Mutations in a minibinder against a DUF3299 domain-containing protein

The target is a DUF3299 domain-containing protein from Echinicola vietnamensis.

Target sequence: MIILLVPLVGSEQQSITWESLKDVTFTDRYSREVNAYYYFPRFGQSVKDLDGEVVEISGFMLPIAPEEDFYVLSENPFSSCFFCGSGGPESIIELEWGEAGHGRFKNDDYVTVKGKLRLNQDDIYRCCYILENVVEVK

Starting binder sequence: PPIPRRMLELLMLKLYLRARRRVDEQAERRPDDPEVIEELLERLAELGRMLAAFFEDEDESNDREVFEAFQEAVRELIERIRELDEEDEEQ

Predicted complex (target, then binder):
Amino acid sequence: MIILLVPLVGSEQQSITWESLKDVTFTDRYSREVNAYYYFPRFGQSVKDLDGEVVEISGFMLPIAPEEDFYVLSENPFSSCFFCGSGGPESIIELEWGEAGHGRFKNDDYVTVKGKLRLNQDDIYRCCYILENVVEVK
Amino acid sequence: PPIPRRMLELLMLKLYLRARRRVDEQAERRPDDPEVIEELLERLAELGRMLAAFFEDEDESNDREVFEAFQEAVRELIERIRELDEEDEEQ
Repeated sequence: MIILLVPLVGSEQQSITWESLKDVTFTDRYSREVNAYYYFPRFGQSVKDLDGEVVEISGFMLPIAPEEDFYVLSENPFSSCFFCGSGGPESIIELEWGEAGHGRFKNDDYVTVKGKLRLNQDDIYRCCYILENVVEVK
Repeated sequence: PPIPRRMLELLMLKLYLRARRRVDEQAERRPDDPEVIEELLERLAELGRMLAAFFEDEDESNDREVFEAFQEAVRELIERIRELDEEDEEQ
């Protein structure tokens, strides 16, 4: 009797940079739901190829509203960005923490996180880049 | 200077929209409690005025402090909502 054990390897982990996320353009759109303009993302192919992949990226942690579990990872520090150019919506990633939870963070803690990248075109309450099942890499 | 102003605008907008969603949820849960909903709507309107003032004020020298005051105002609104929910659970 032959027992075939097929390991299912999910998304391969990739280290990415903020440059990897630059292949996107934005247009202003009006939402009747919220009576406000928002940045509508048009993702380029190199970013589309990352959708659903487990990625690792480093940046500045911003606890935007910890009481609402609203955290972002930013290319630029909150306190200063002396030599960074201007950034746009592509320079932040909204974090959905995994079941293990997370430690405490202060603005501009420089960290590496791992999670599944999701491209968000349609949910105006969320950032255009979301990482799911996030853990901090130590 | 600090984080680019347009990124602060984006984050303030996301905060405002989250707060507005919370207030809308309270209005749906409390159809017979107009005084509470009026209070929450007044707090939300103040957040909207702070957001509009930030977009219109081109002086970036205090952007971080203004953003932090906005964060605090949102936190206070969410805490007020949490207090209301606790009162309902006690009844």

All structures and binding effects described here are computational predictions, not measurements.

1. Should the binder carry F67→R + R82→L, its predicted affinity falls sharply, and no reliable bound pose remains. In the starting design, which is the first baseline, both residues lie on helix 3: F67 rests against target F78, while R82 only grazes target E67. Replacing an aromatic partner of F78 with a charged side chain is a plausible cause, although the mutations are not tested apart. Neither is kept.

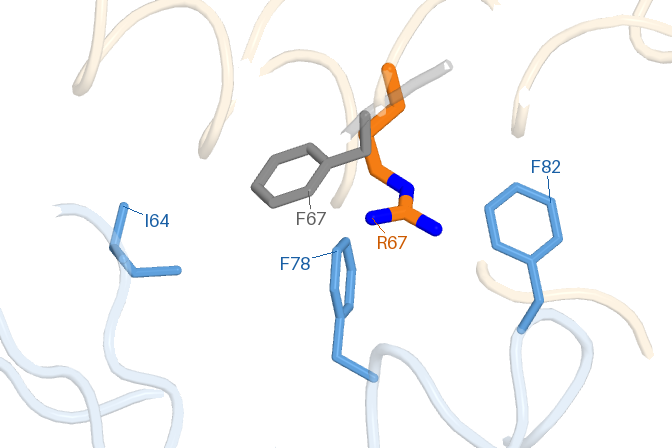
F67→R beside target I64, F78 and F82, with the old side chain in gray, the new one in orange and target residues in blue. Throughout, dashed lines are the polar contacts of just the one model drawn; only those that persist from model to model count as bonds in the text.

2. Consider L17→M + R22→Q, which greatly worsens predicted binding and leaves the binder's placement uncertain. On helix 1 of the baseline, L17 lies against target V34 and Y125, and R22 forms a salt bridge with target E68. Methionine is more flexible than leucine and glutamine has no charge, but such modest changes do not readily explain so large a loss. The baseline stands.

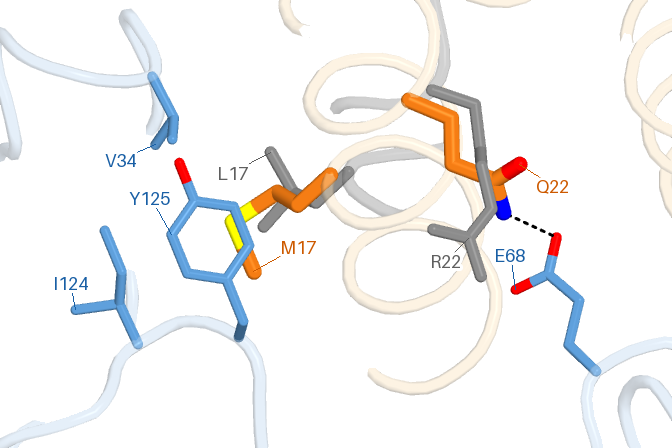
L17→M + R22→Q with target V34, E68, I124 and Y125.

3. The M7→T + R20→H mutant looks like a step backward in the prediction. On helix 1, M7 covers target G87, G88, P89 and I92. The shorter threonine retains I92 and forms hydrogen bonds to target S91 and the G88 backbone. H20 still touches target V34 but lacks the arginine's hydrogen bonds to the E33 and V34 backbone. Binder P4 also gains contact with target N76. The losses may outweigh the gains, and the pair is dropped.

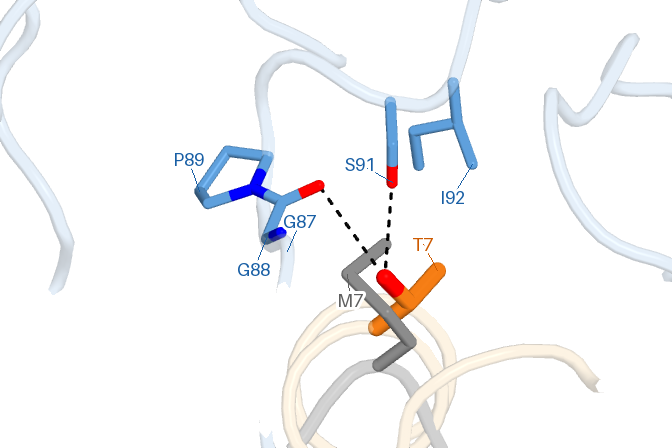
M7→T with target G87, G88, P89, S91 and I92.

4. Should the binder carry P1→H, its predicted affinity holds roughly steady. At the tip of the N-terminal loop, proline only brushes target C81, and histidine finds no lasting partner, so this side chain appears to matter little. Elsewhere, binder R6 meets target Y39 and binder R20 loses its hydrogen bond to the target E33 backbone. The baseline keeps proline.

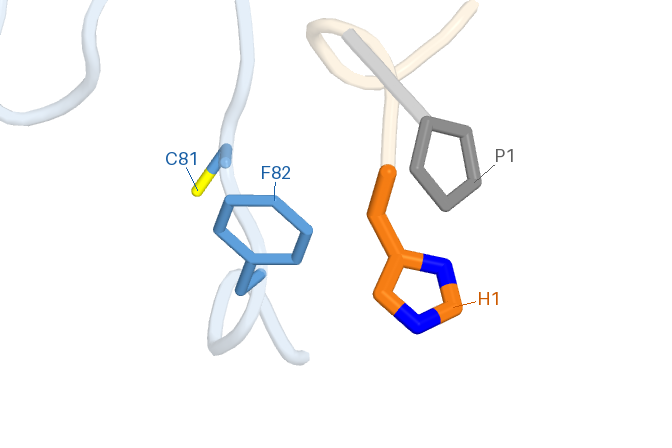
P1→H near target C81 and F82.

5. Consider L15→F, which is predicted to weaken binding severely, leaving no dependable model of the complex. In the baseline, this helix 1 leucine sits against target I64 and F70. Phenylalanine is also hydrophobic, so the likely difficulty is shape: a larger, rigid ring may not fit where the branched leucine does. Leucine stays.

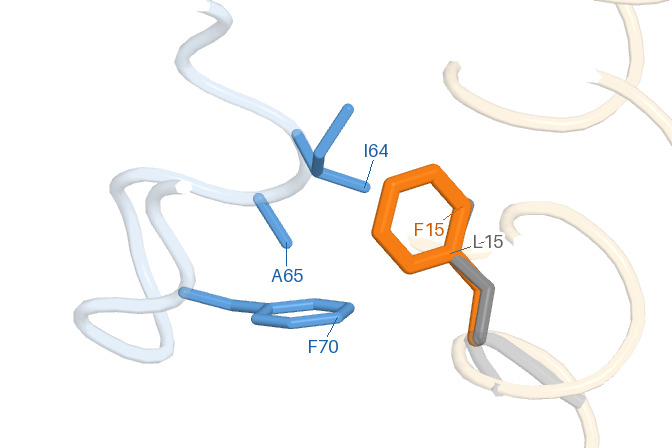
L15→F superimposed on the baseline pose, with target I64, A65 and F70.

6. The R22→N mutant looks about equal to the baseline in predicted binding. The salt bridge from helix 1 to target E68 becomes a neutral hydrogen bond to the same residue. Binder R6 again gains target Y39, and binder R20 again lets go of target E33. A positive charge at position 22 thus seems dispensable, which makes charge loss alone a poor explanation for candidate 2. The mutation is not adopted.

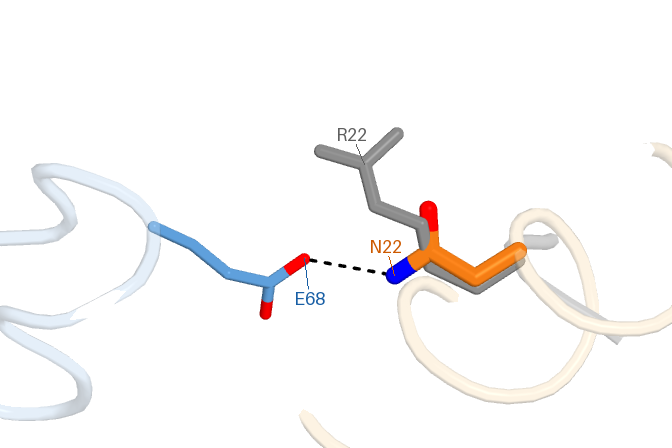
R22→N opposite target E68.

7. Should the binder carry E68→W + R75→I, its computed affinity drops steeply. Both helix 3 positions keep their partners: W68 lies on target F78 as the glutamate does, also reaching N107, and I75 touches target E67 as the arginine does. However, binder E79 now sits close to target E67. Repulsion between these carboxylates, with no R75 charge to offset it, may contribute, though neither mutation is isolated. Both are discarded.

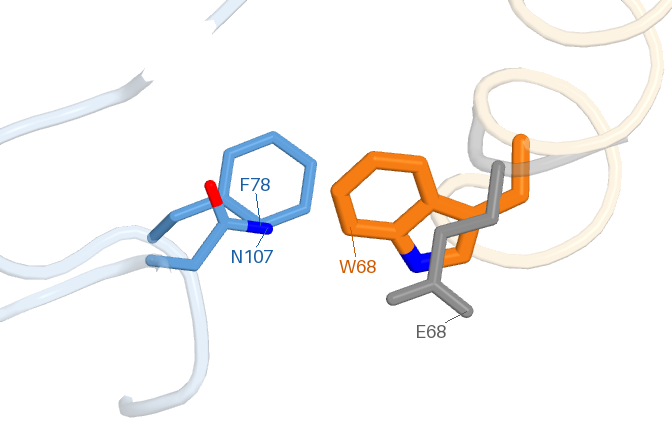
E68→W with target F78 and N107.

8. Consider Q71→Y, which makes predicted binding much poorer and yields no trustworthy pose. In the baseline, Q71 reaches from helix 3 to form a hydrogen bond with the backbone of target I64. Tyrosine has a polar tip too, but its bulky ring probably cannot reproduce the geometry of the slender amide and may crowd the target backbone. Glutamine stays.

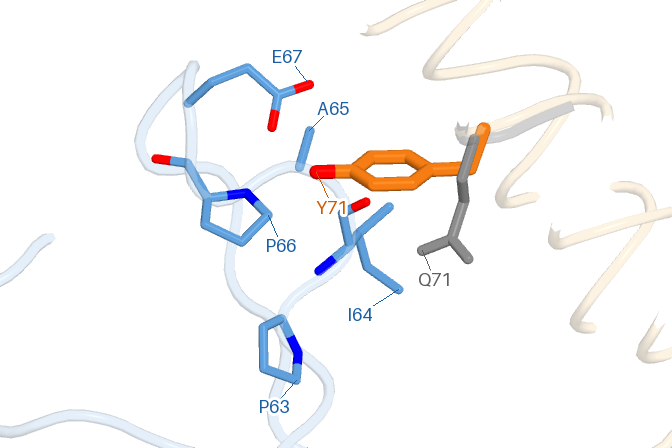
Q71→Y superimposed on the baseline pose, with target P63, I64, A65, P66 and E67.

9. The L10→Y mutant looks like an improvement in predicted binding. On helix 1, leucine contacts target P89 and I92. Tyrosine keeps both, extends to target Y39 and C127, and forms a hydrogen bond with the C128 backbone. This site evidently has room for a ring, and the wider coverage may account for the gain, despite the loss of the bond between binder R20 and target E33. This candidate becomes the baseline.

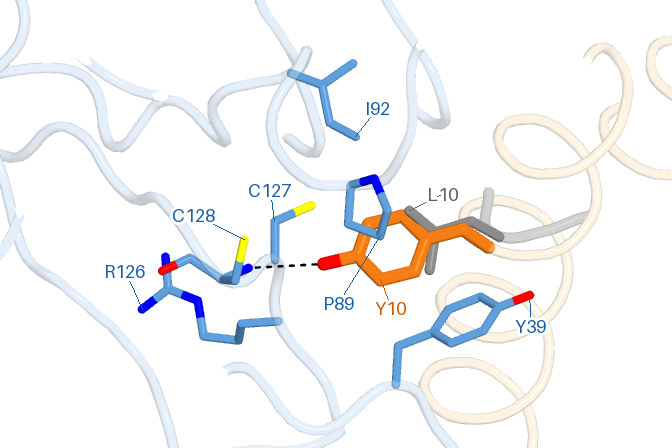
L10→Y among target Y39, P89, I92, R126, C127 and C128.

10. Should the binder carry R64→F + R75→Y, its predicted affinity falls. On helix 3, F64 keeps the arginine's contact with target F78 and adds S79, while Y75 still lies against target E67. The contacts alone do not explain the decline. As in candidate 7, a positive charge disappears from beside the acidic E67, which is suggestive but not separable from the other mutation. The baseline is unchanged.

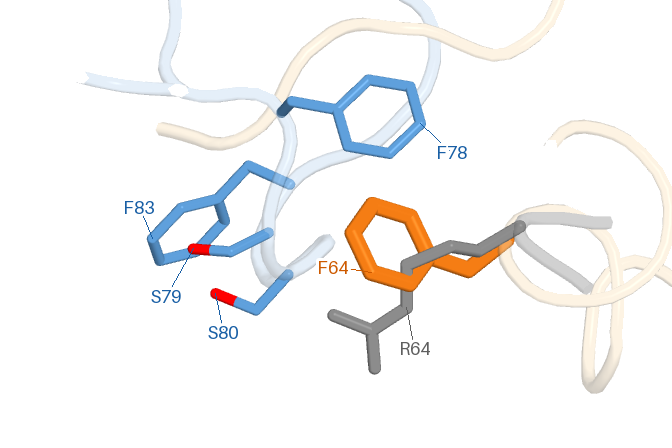
R64→F with target F78, S79, S80 and F83.

11. Consider R82→Y, which leaves predicted binding much as it is. In the current baseline, this helix 3 arginine rests on target E67, forms a hydrogen bond to its backbone and makes a salt bridge with target E68. Tyrosine retains only the backbone bond, so the charge appears to add little. That tolerance points tentatively to F67→R as the trouble in candidate 1, although leucine at 82 is never tested alone. Arginine is retained.

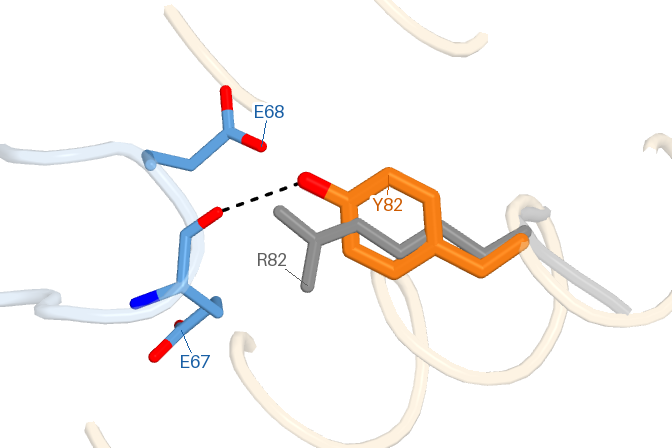
R82→Y beside target E67 and E68.

12. The Y10→V mutant looks like an even trade in the prediction. Valine touches target Y39, P89 and I92 but gives up C127 and the hydrogen bond to C128. Meanwhile, binder E9 forms a hydrogen bond with target Y39, binder L11 meets target V72, and binder P4 meets target N76. These gains may compensate, and the tyrosine's hydrogen bond is evidently not essential. Both tyrosine and valine reach Y39, which the original leucine does not. The baseline keeps Y10.

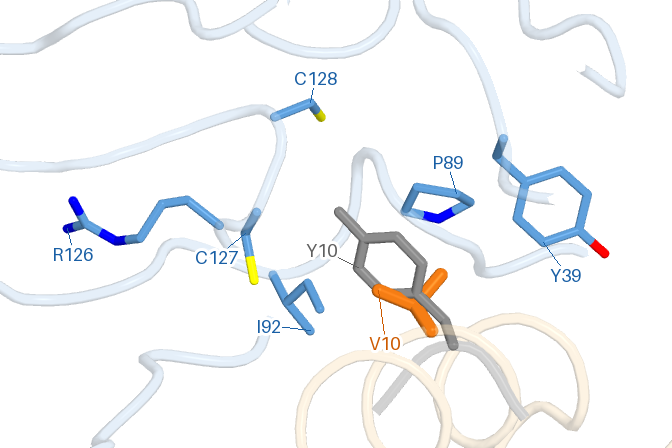
Y10→V among target Y39, P89, I92, R126, C127 and C128.

13. Should the binder carry E42→R + R64→H, its modelled affinity declines. Position 42, on helix 2, has no persistent target contact with either side chain, and H64 lies on target F78 as the arginine does. Away from both mutations, binder Y10 loses contact with target Y39. An indirect shift of the interface may be responsible, but it cannot be assigned to either mutation. Neither is carried forward.

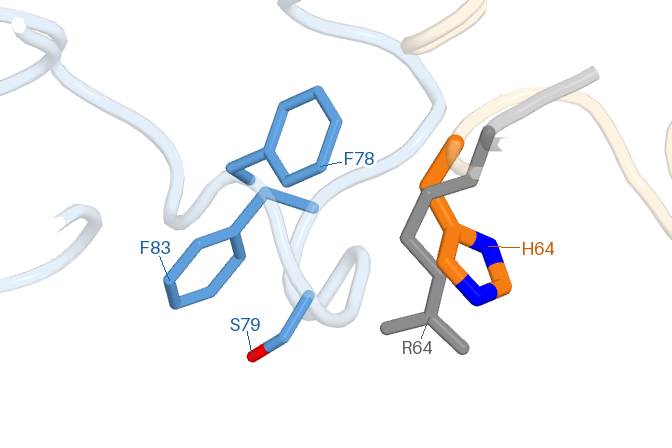
R64→H with target F78, S79 and F83.

14. Consider P2→G, which improves predicted binding. The proline in the N-terminal loop has no stable target contact, and glycine comes only lightly against target S80, C81 and C84. Such faint contacts hardly explain the gain. Glycine does, however, remove the ring's constraint and free a backbone NH, which may let the binder's tail settle against this target loop. This candidate is the new baseline.

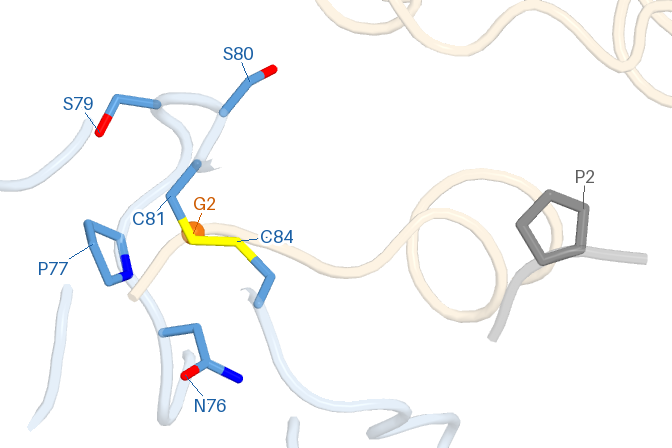
P2→G with the earlier binder superimposed on the new pose, near target N76, P77, S79, S80, C81 and C84.

15. The M7→T + L17→F mutant looks like a step forward in predicted binding. In this baseline, M7 rests only on target I92; threonine keeps that contact, adds G88, and forms hydrogen bonds to S91 and the G88 backbone. F17 keeps the leucine's contacts with target V34, I124 and Y125 and spreads onto A36 and Y38, a hydrophobic surface suited to a broad ring. The binder's tail also gains backbone hydrogen bonds, from P1 to target N76 and from G2 to target F83 and G85. Since M7→T also appears in the weaker candidate 3, its value may depend on context, and neither mutation can take sole credit. Both enter the baseline.

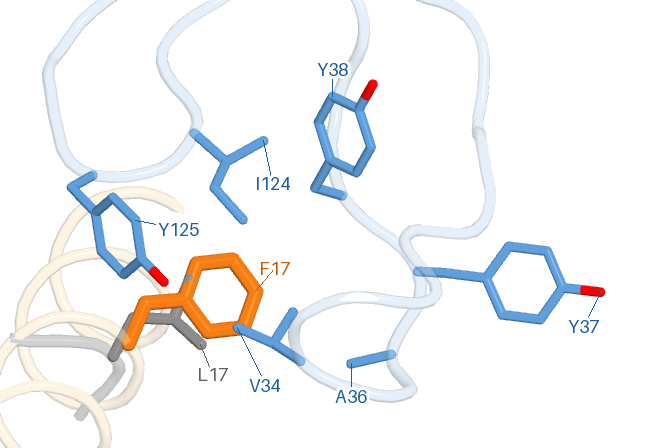
L17→F with target V34, A36, Y37, Y38, I124 and Y125.

16. Should the binder carry L13→I, its predicted affinity stays about level. On helix 1, leucine touches target Y39, whereas isoleucine, branched closer to the backbone, has no regular target partner. The contact seems expendable, perhaps because binder E9 and Y10 also engage Y39. Leucine is retained.

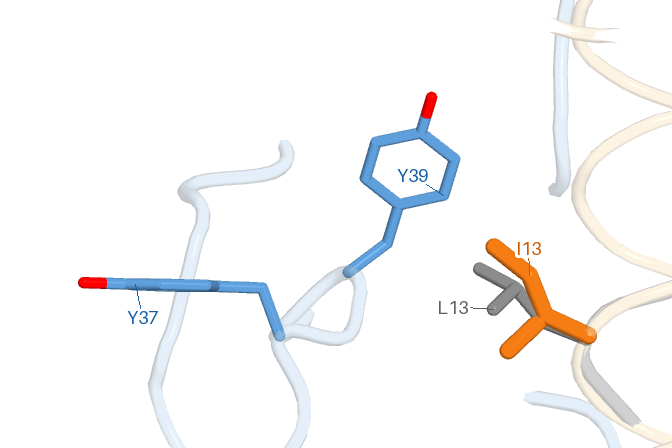
L13→I near target Y37 and Y39.

The best design is candidate 15, carrying P2→G + M7→T + L10→Y + L17→F. Its predicted binding is far better than that of the start, and its interface is modelled with confidence.

Final binder sequence: PGIPRRTLEYLMLKLYFRARRRVDEQAERRPDDPEVIEELLERLAELGRMLAAFFEDEDESNDREVFEAFQEAVRELIERIRELDEEDEEQ

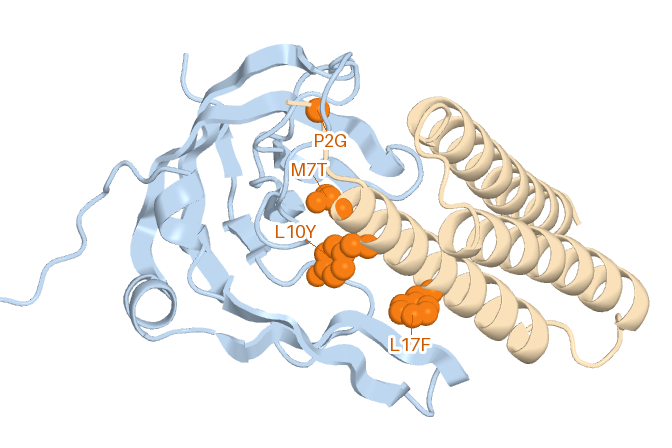
The final complex, with the target in pale blue, the binder in pale orange and side chains that differ from the start as orange spheres.

Against this target, the predictions favor an interface carried by helices 1 and 3 and a flexible N-terminal tail, where glycine at position 2 lets backbone meet backbone along the target's F83–G85 stretch. On helix 1, they favor a side chain at 10 that reaches target Y39 as well as P89 and I92, whether tyrosine or valine, and leucine at 15 against target I64 and F70. A small hydroxyl-bearing residue at 7 and an aromatic ring at 17 are favored as a pair. Binder K14 and R18, which engage the target's I124–R126 backbone and E94, remain in place throughout but are untested.

On helix 3, the predictions favor glutamine at 71 for the target I64 backbone. More tentatively, since the evidence comes from paired mutations, they favor keeping binder F67, R64 and E68 around target F78, and binder R75 beside target E67. Binder positions 1, 13, 22 and 82 each tolerate a substitution, and the salt bridges to target E68 appear individually dispensable. The clearest things to avoid are aromatic rings at 15 and 71, followed by the paired mutations that put a charge at 67 or remove one from 75.